How can a small helical protein grip a surface where hydrophobic side chains lie among amides, hydroxyls and charges? It has to cover the greasy parts while leaving each polar group with either water or a new partner. That is the problem posed by this site, built mainly of strands and loops, on uracil-DNA glycosylase from Anaerovibrio. The sequence used here may be a single domain of that protein.

Target sequence: MANMKIANIKSTRICAFCRNWYDPANAAIVPKAPQAGFFEYNHNARNKCMLTGLDQLSWASCGKFSCKF

Starting minibinder, 80 residues: PSREDRRLGRQFANYLYSLARRGLEDEAAREIRVIFGDESDPEQAAAILMHMLEAGRGRLSSRLLNLIRFYANRYARMLN

The two are predicted to dock like this:
């Protein structure tokens, strides 16, 4: 089942919303009210950060965050 | 409750208020149902909804506040 958490992409700088986190199908996120920035994200998702080459949990963050939207 | 949950609650209350000011109260009610009608993390959902009530008091209609309260109670029951 989904371990989905709510976030607002306009204010939340986590890997789930980062262009450098490998998720080209956007499988780890679900739009809920995207015009206002509200998404759910899979808290358990782990994918490679293409800047570091290391796996990162969807909720991790770093100073090189770049929003994919 | 985390700082993130408080911010999300305030952000969502402001969004609902912006819709209501534009005469789009039916749409605001639908957005509440869209976000909270599925089974999200109940601890986070309950916290966000409580902050929405706090931020929405005096600004949102009783219809919208009652709907927010309905989901807040629903998620609170999941925690107990």

All structures here are computed, and each effect on binding is a model's judgment of the interface rather than a measurement. Each round tests a binder substitution against the incumbent, the best design so far.

Round 1. Binder E39 sits in a loop and has no steady contact with the target. What happens when E39Q replaces its carboxylate with an amide?

Prediction: The variant outperforms the start in silico and becomes the incumbent. Q39 rests against target I6 and hydrogen-bonds to target E40, plausibly because an amide can donate to a carboxylate that glutamate would repel. Elsewhere, binder Q11, F12 and Y15 gain contacts with target F38, I6 and A33, respectively, while binder V34, I35 and F36 lose theirs with target K32, F38 and I6.

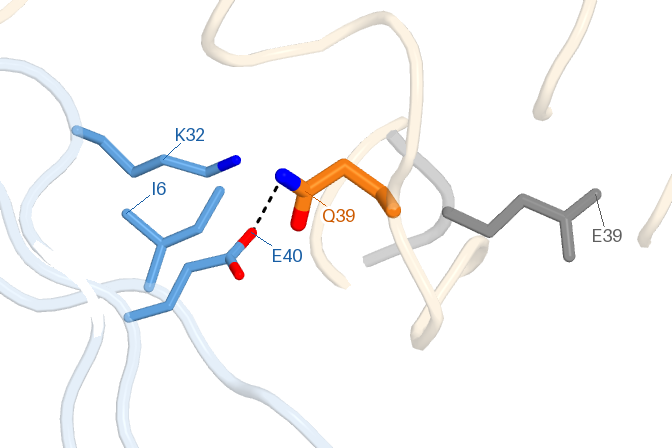
E39Q, with the old side chain in gray, the new one in orange and target I6, K32 and E40 in blue. Each close-up shows one of several predicted models, with close polar atoms joined by dashes; the text counts only contacts that most of the models share.

Round 2. Y71, in the binder's fourth helix, makes no lasting contact with the target. Does removing its hydroxyl with Y71F matter?

Prediction: Predicted binding is stronger, and Y71F is carried forward. F71 also stays off the target, although binder F36 regains its contact with target I6. The effect may be indirect, and the contacts do not show how it arises.

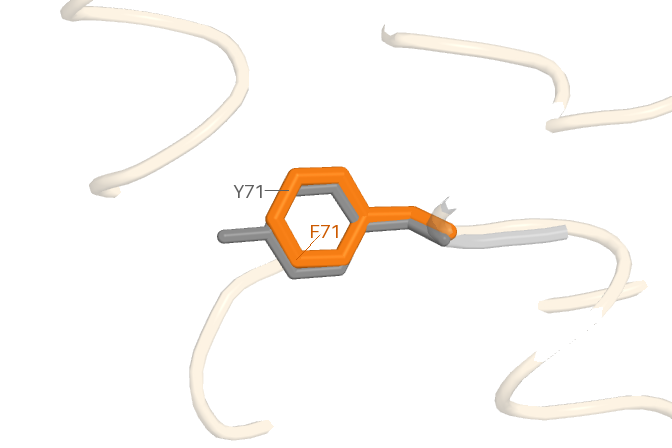
Y71F, with no target residue near enough to be drawn.

Round 3. Binder Q39 touches target I6 and hydrogen-bonds to target E40. How does an imidazole ring fare there, in Q39H?

Prediction: This design is predicted to bind more weakly, so Q39 stays. H39 holds neither contact. Histidine can donate hydrogen bonds, but its rigid ring probably cannot place a donor where glutamine does.

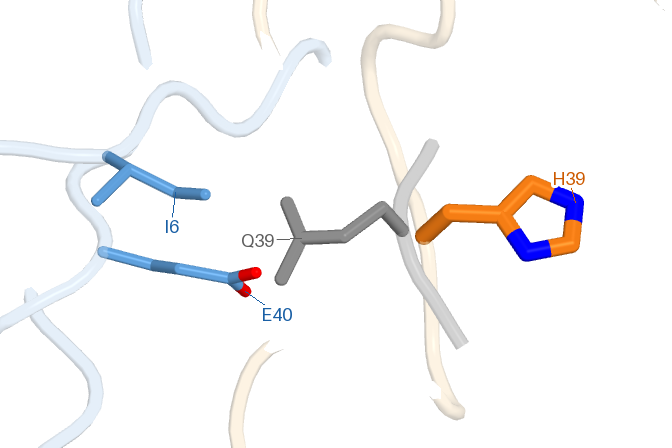
Q39H beside target I6 and E40.

Round 4. In the binder's third helix, Q44 lies against target K5 and I6 and hydrogen-bonds to the I6 backbone. What does the small, nonpolar side chain of Q44V do?

Prediction: Q44V is predicted to destabilize the complex greatly and is dropped. The binder has no reliable modelled placement on the target. Valine has neither the reach nor the amide of glutamine, which suggests that the bond to the target backbone is an important anchor.

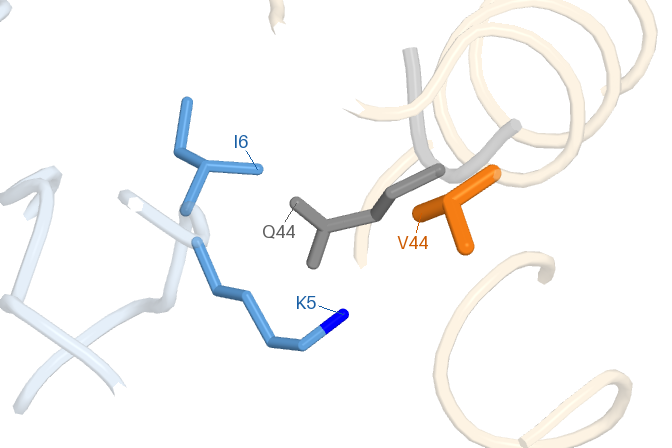
Q44V with target K5 and I6.

Round 5. L8, in the binder's first helix, nestles against target A7 and N8. What comes of enlarging it with L8F?

Prediction: Predicted affinity decreases sharply, and the incumbent stands. No trustworthy arrangement of the complex emerges. The aromatic ring may be too bulky or too flat for the space that leucine occupies.

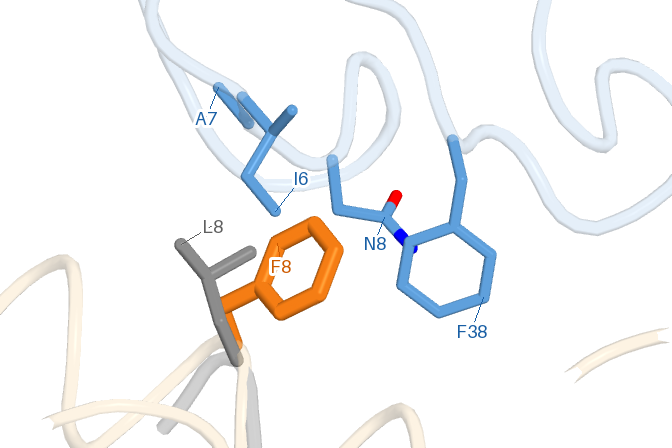
L8F among target I6, A7, N8 and F38.

Round 6. The neighbouring binder residue, R7, only grazes target S11. What is the effect of removing its charge with R7L?

Prediction: Predicted binding is essentially unchanged, and R7 is retained. L7 brushes target S11 just as lightly, so this position seems to contribute little in the incumbent.

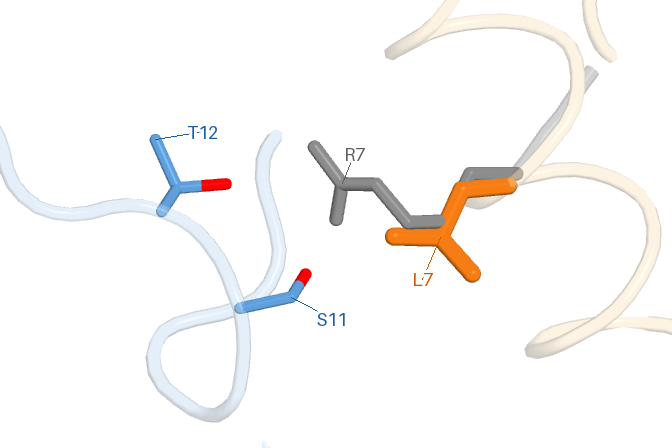
R7L near target S11 and T12.

Round 7. Binder Q39 reaches target I6 and E40 from its loop. What if Q39N keeps the amide but shortens the side chain by one methylene?

Prediction: The variant underperforms in silico and is set aside. N39 has no steady partner on the target. The first helix loses the contacts it gained in round 1, while binder E31 hydrogen-bonds to target Q35 and binder I35 returns to target F38. Taken with glutamate and histidine, this suggests that the position needs both an amide and glutamine's length.

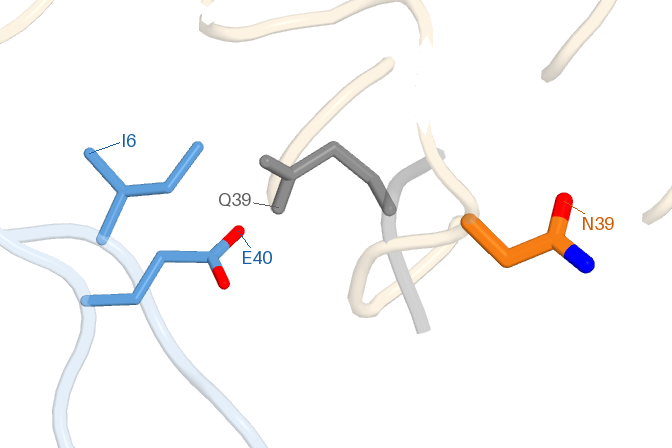
Q39N with target I6 and E40.

Round 8. L8M puts a flexible, unbranched side chain where binder L8 meets target A7 and N8. How does the complex respond?

Prediction: Predicted binding is much weaker, so leucine remains. M8 touches target A7 and F38 but not N8, and binder F36, Q39 and I48 all lose contact with target I6. Methionine may shift how the binder sits, which would make shape as important here as hydrophobicity.

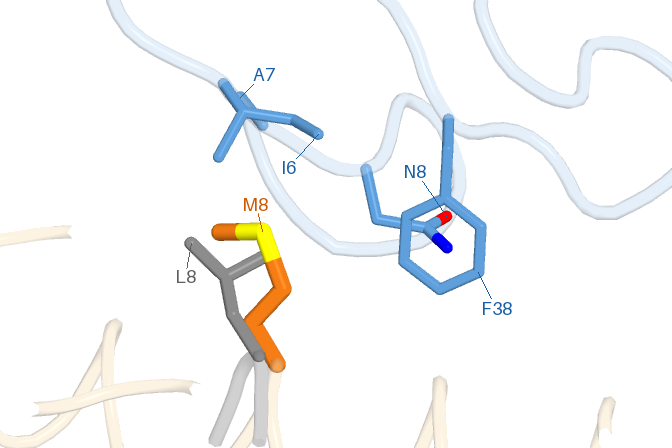
L8M alongside target I6, A7, N8 and F38.

Round 9. Binder L16 belongs to the first helix but has no persistent target contact. What follows from giving it a ring with L16F?

Prediction: L16F is predicted to stabilize the complex and joins E39Q/Y71F in the incumbent. F16 makes no steady contact with the target either, but binder L8 now reaches target I6. The larger side chain may adjust packing within the binder and so change how the helix is presented.

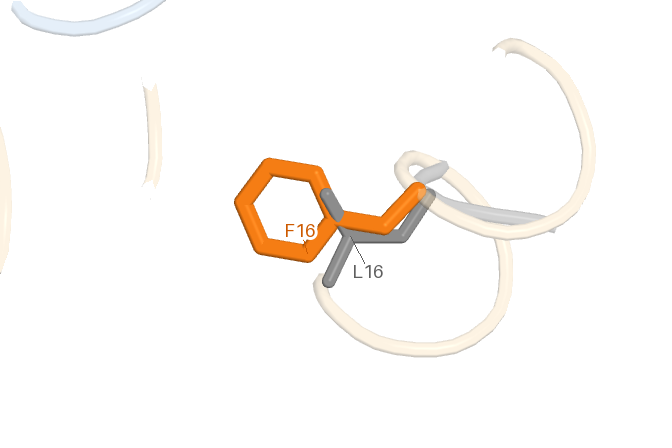
L16F, with no target residue within drawing range.

Round 10. Next door, binder Y15 covers target A33, A36 and F38 and hydrogen-bonds to target Q35. How does the branched aliphatic side chain of Y15I compare?

Prediction: It underperforms by a wide margin in silico and is not kept. The docking is too uncertain for contacts to be read. Isoleucine lacks both ring and hydroxyl, and its branching near the backbone may fit this helical position poorly.

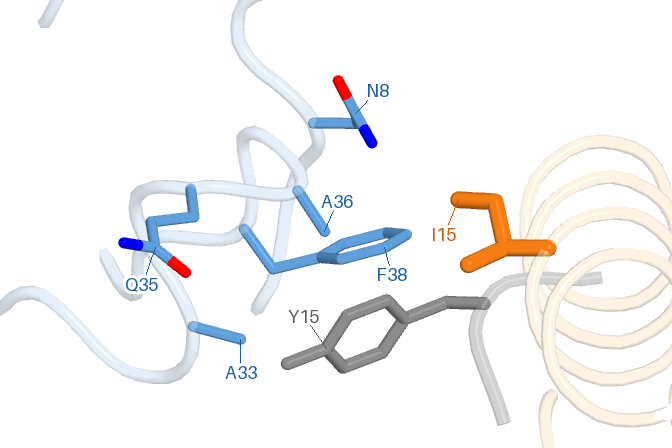
Y15I with target N8, A33, Q35, A36 and F38.

Round 11. One turn earlier, binder Q11 leans on target N8 and F38 and hydrogen-bonds to target S11. What does Q11V change?

Prediction: There is a large decrease in predicted affinity, and Q11 stays. V11 retains only target F38, and binder L8 slips off target I6. Binder R7 picks up a hydrogen bond to target S11, apparently without compensating. Glutamine probably suits this spot because it can lie along the aromatic ring and still reach polar neighbours.

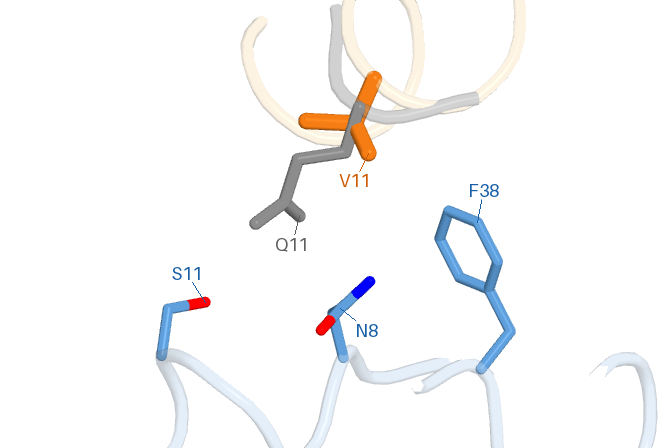
Q11V beside target N8, S11 and F38.

Round 12. F36, in the binder's second helix, touches target I6. What happens when F36I makes this a pairing of isoleucines?

Prediction: The variant is predicted to bind more weakly and is discarded. I36 has no steady target contact, and the hydrogen bond from binder Y15 to target Q35 disappears. The shorter side chain probably cannot span the gap.

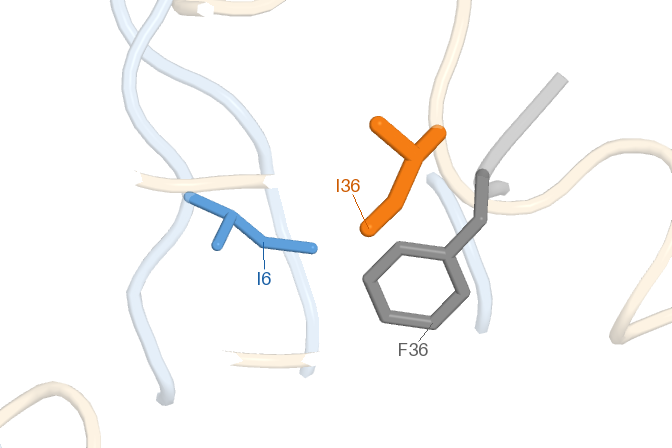
F36I and target I6.

Round 13. In the incumbent, binder L8 contacts target I6, A7, N8 and F38. How does L8N, similar in size but polar, fare among these mixed neighbours?

Prediction: L8N is predicted to destabilize the complex severely, leaving the incumbent in place. The new asparagine touches only target F38. Binder Q11 loses its hydrogen bond to target S11, and binder Y15 trades packing against target F38 for packing against target Q35. Together, the substitutions at this position suggest a need for both leucine's nonpolar surface and its shape.

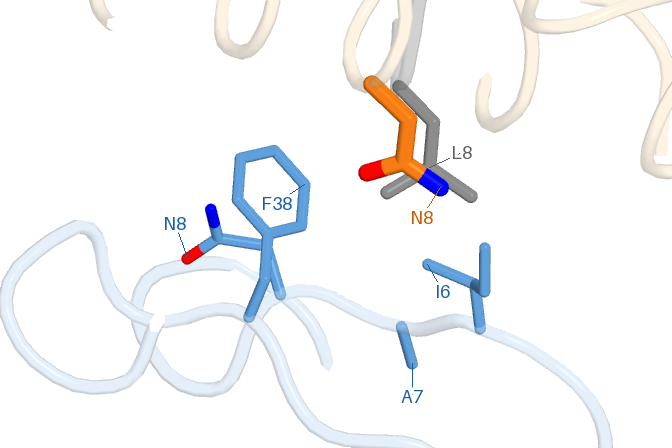
L8N amid target I6, A7, N8 and F38.

Round 14. Binder Y15 lies over target A33, A36 and F38, with a hydrogen bond to target Q35. What does Y15L do there?

Prediction: Predicted affinity decreases, though less steeply than with isoleucine, and tyrosine is kept. L15 holds on to target A36 and F38 but gives up A33 and the bond to Q35. Leucine seems to supply part of the ring's packing, perhaps because it fits a helix more readily than isoleucine does.

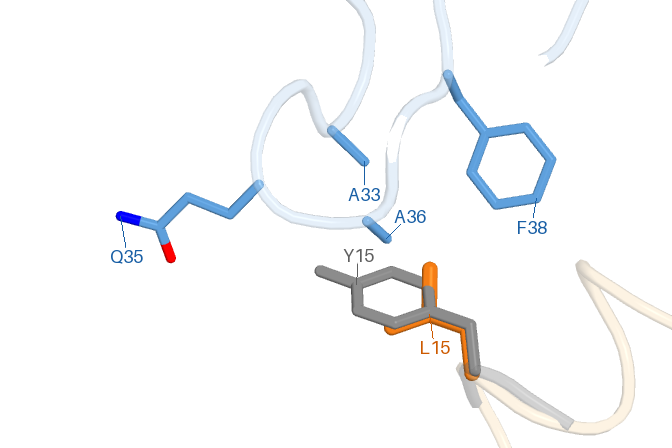
Y15L near target A33, Q35, A36 and F38.

Round 15. From the first helix, binder F12 bridges target I6 and F38. What is the result of widening its ring with F12W?

Prediction: Predicted binding is far weaker, so F12 remains. The model finds no convincing way to seat the binder. The indole may overfill the space, although there are no dependable contacts to confirm this.

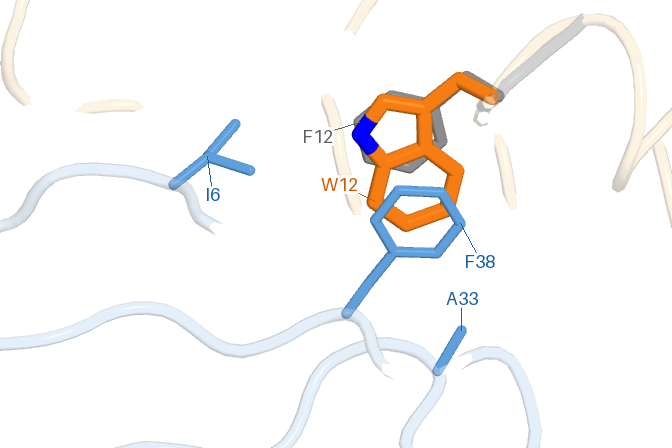
F12W, with the variant laid onto the earlier design's pose, beside target I6, A33 and F38.

Round 16. D41, in a binder loop, forms a salt bridge with target K5. What if D41E carries the same charge on a longer side chain?

Prediction: D41E underperforms in silico and is not adopted. E41 instead rests against target N3 and hydrogen-bonds to it. The extra methylene likely carries the carboxylate past the lysine, exchanging a charge pair for a less useful contact.

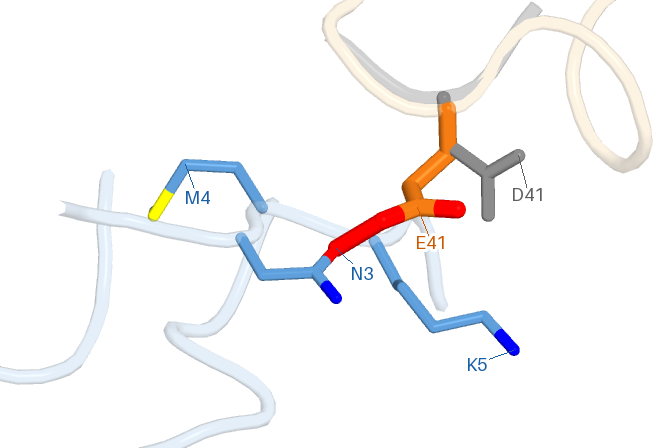
D41E with target N3, M4 and K5.

The best design overall is L16F/E39Q/Y71F. It is predicted to bind much more tightly than the start, and its interface is modelled with confidence.

Final sequence: PSREDRRLGRQFANYFYSLARRGLEDEAAREIRVIFGDQSDPEQAAAILMHMLEAGRGRLSSRLLNLIRFFANRYARMLN

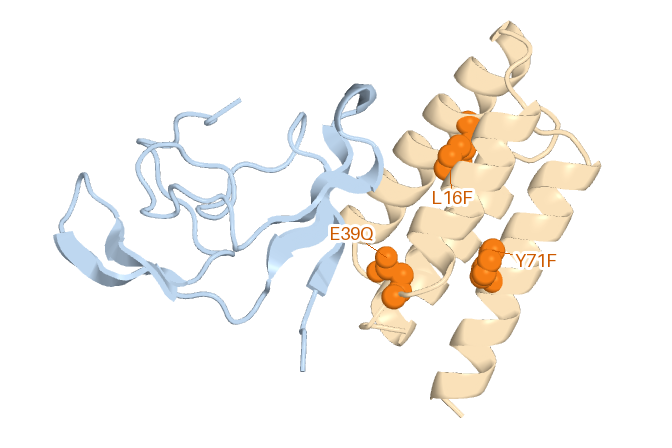
The whole final complex, with the target in pale blue, the binder in pale orange and the side chains of L16F/E39Q/Y71F as orange spheres.

For this target, the predictions favor a closely fitted hydrophobic cover over its I6 and F38. Binder L8 and F12 touch both, binder F36 and I48 add to the packing around target I6, and binder Y15 extends the cover to target A33 and A36 while bonding to target Q35. Among the side chains tried, leucine is preferred at binder position 8, phenylalanine at 12 and 36, and tyrosine at 15. Phenylalanine is also favored at binder positions 16 and 71, presumably through indirect effects.

Around that cover, the predictions favor polar side chains of matching length: glutamine at binder positions 11, 39 and 44 for target S11, E40 and the I6 backbone, respectively, and aspartate at binder position 41 for target K5. Binder E4 and S40 also form hydrogen bonds, but their importance is untested. The changes to avoid are bulkier rings at binder positions 8 and 12, methionine or asparagine at 8, aliphatic replacements for the rings at 15 and 36, valine in place of the glutamines at 11 and 44, a negative charge at 39, and altered reach at 39 or 41, even when the functional group stays the same.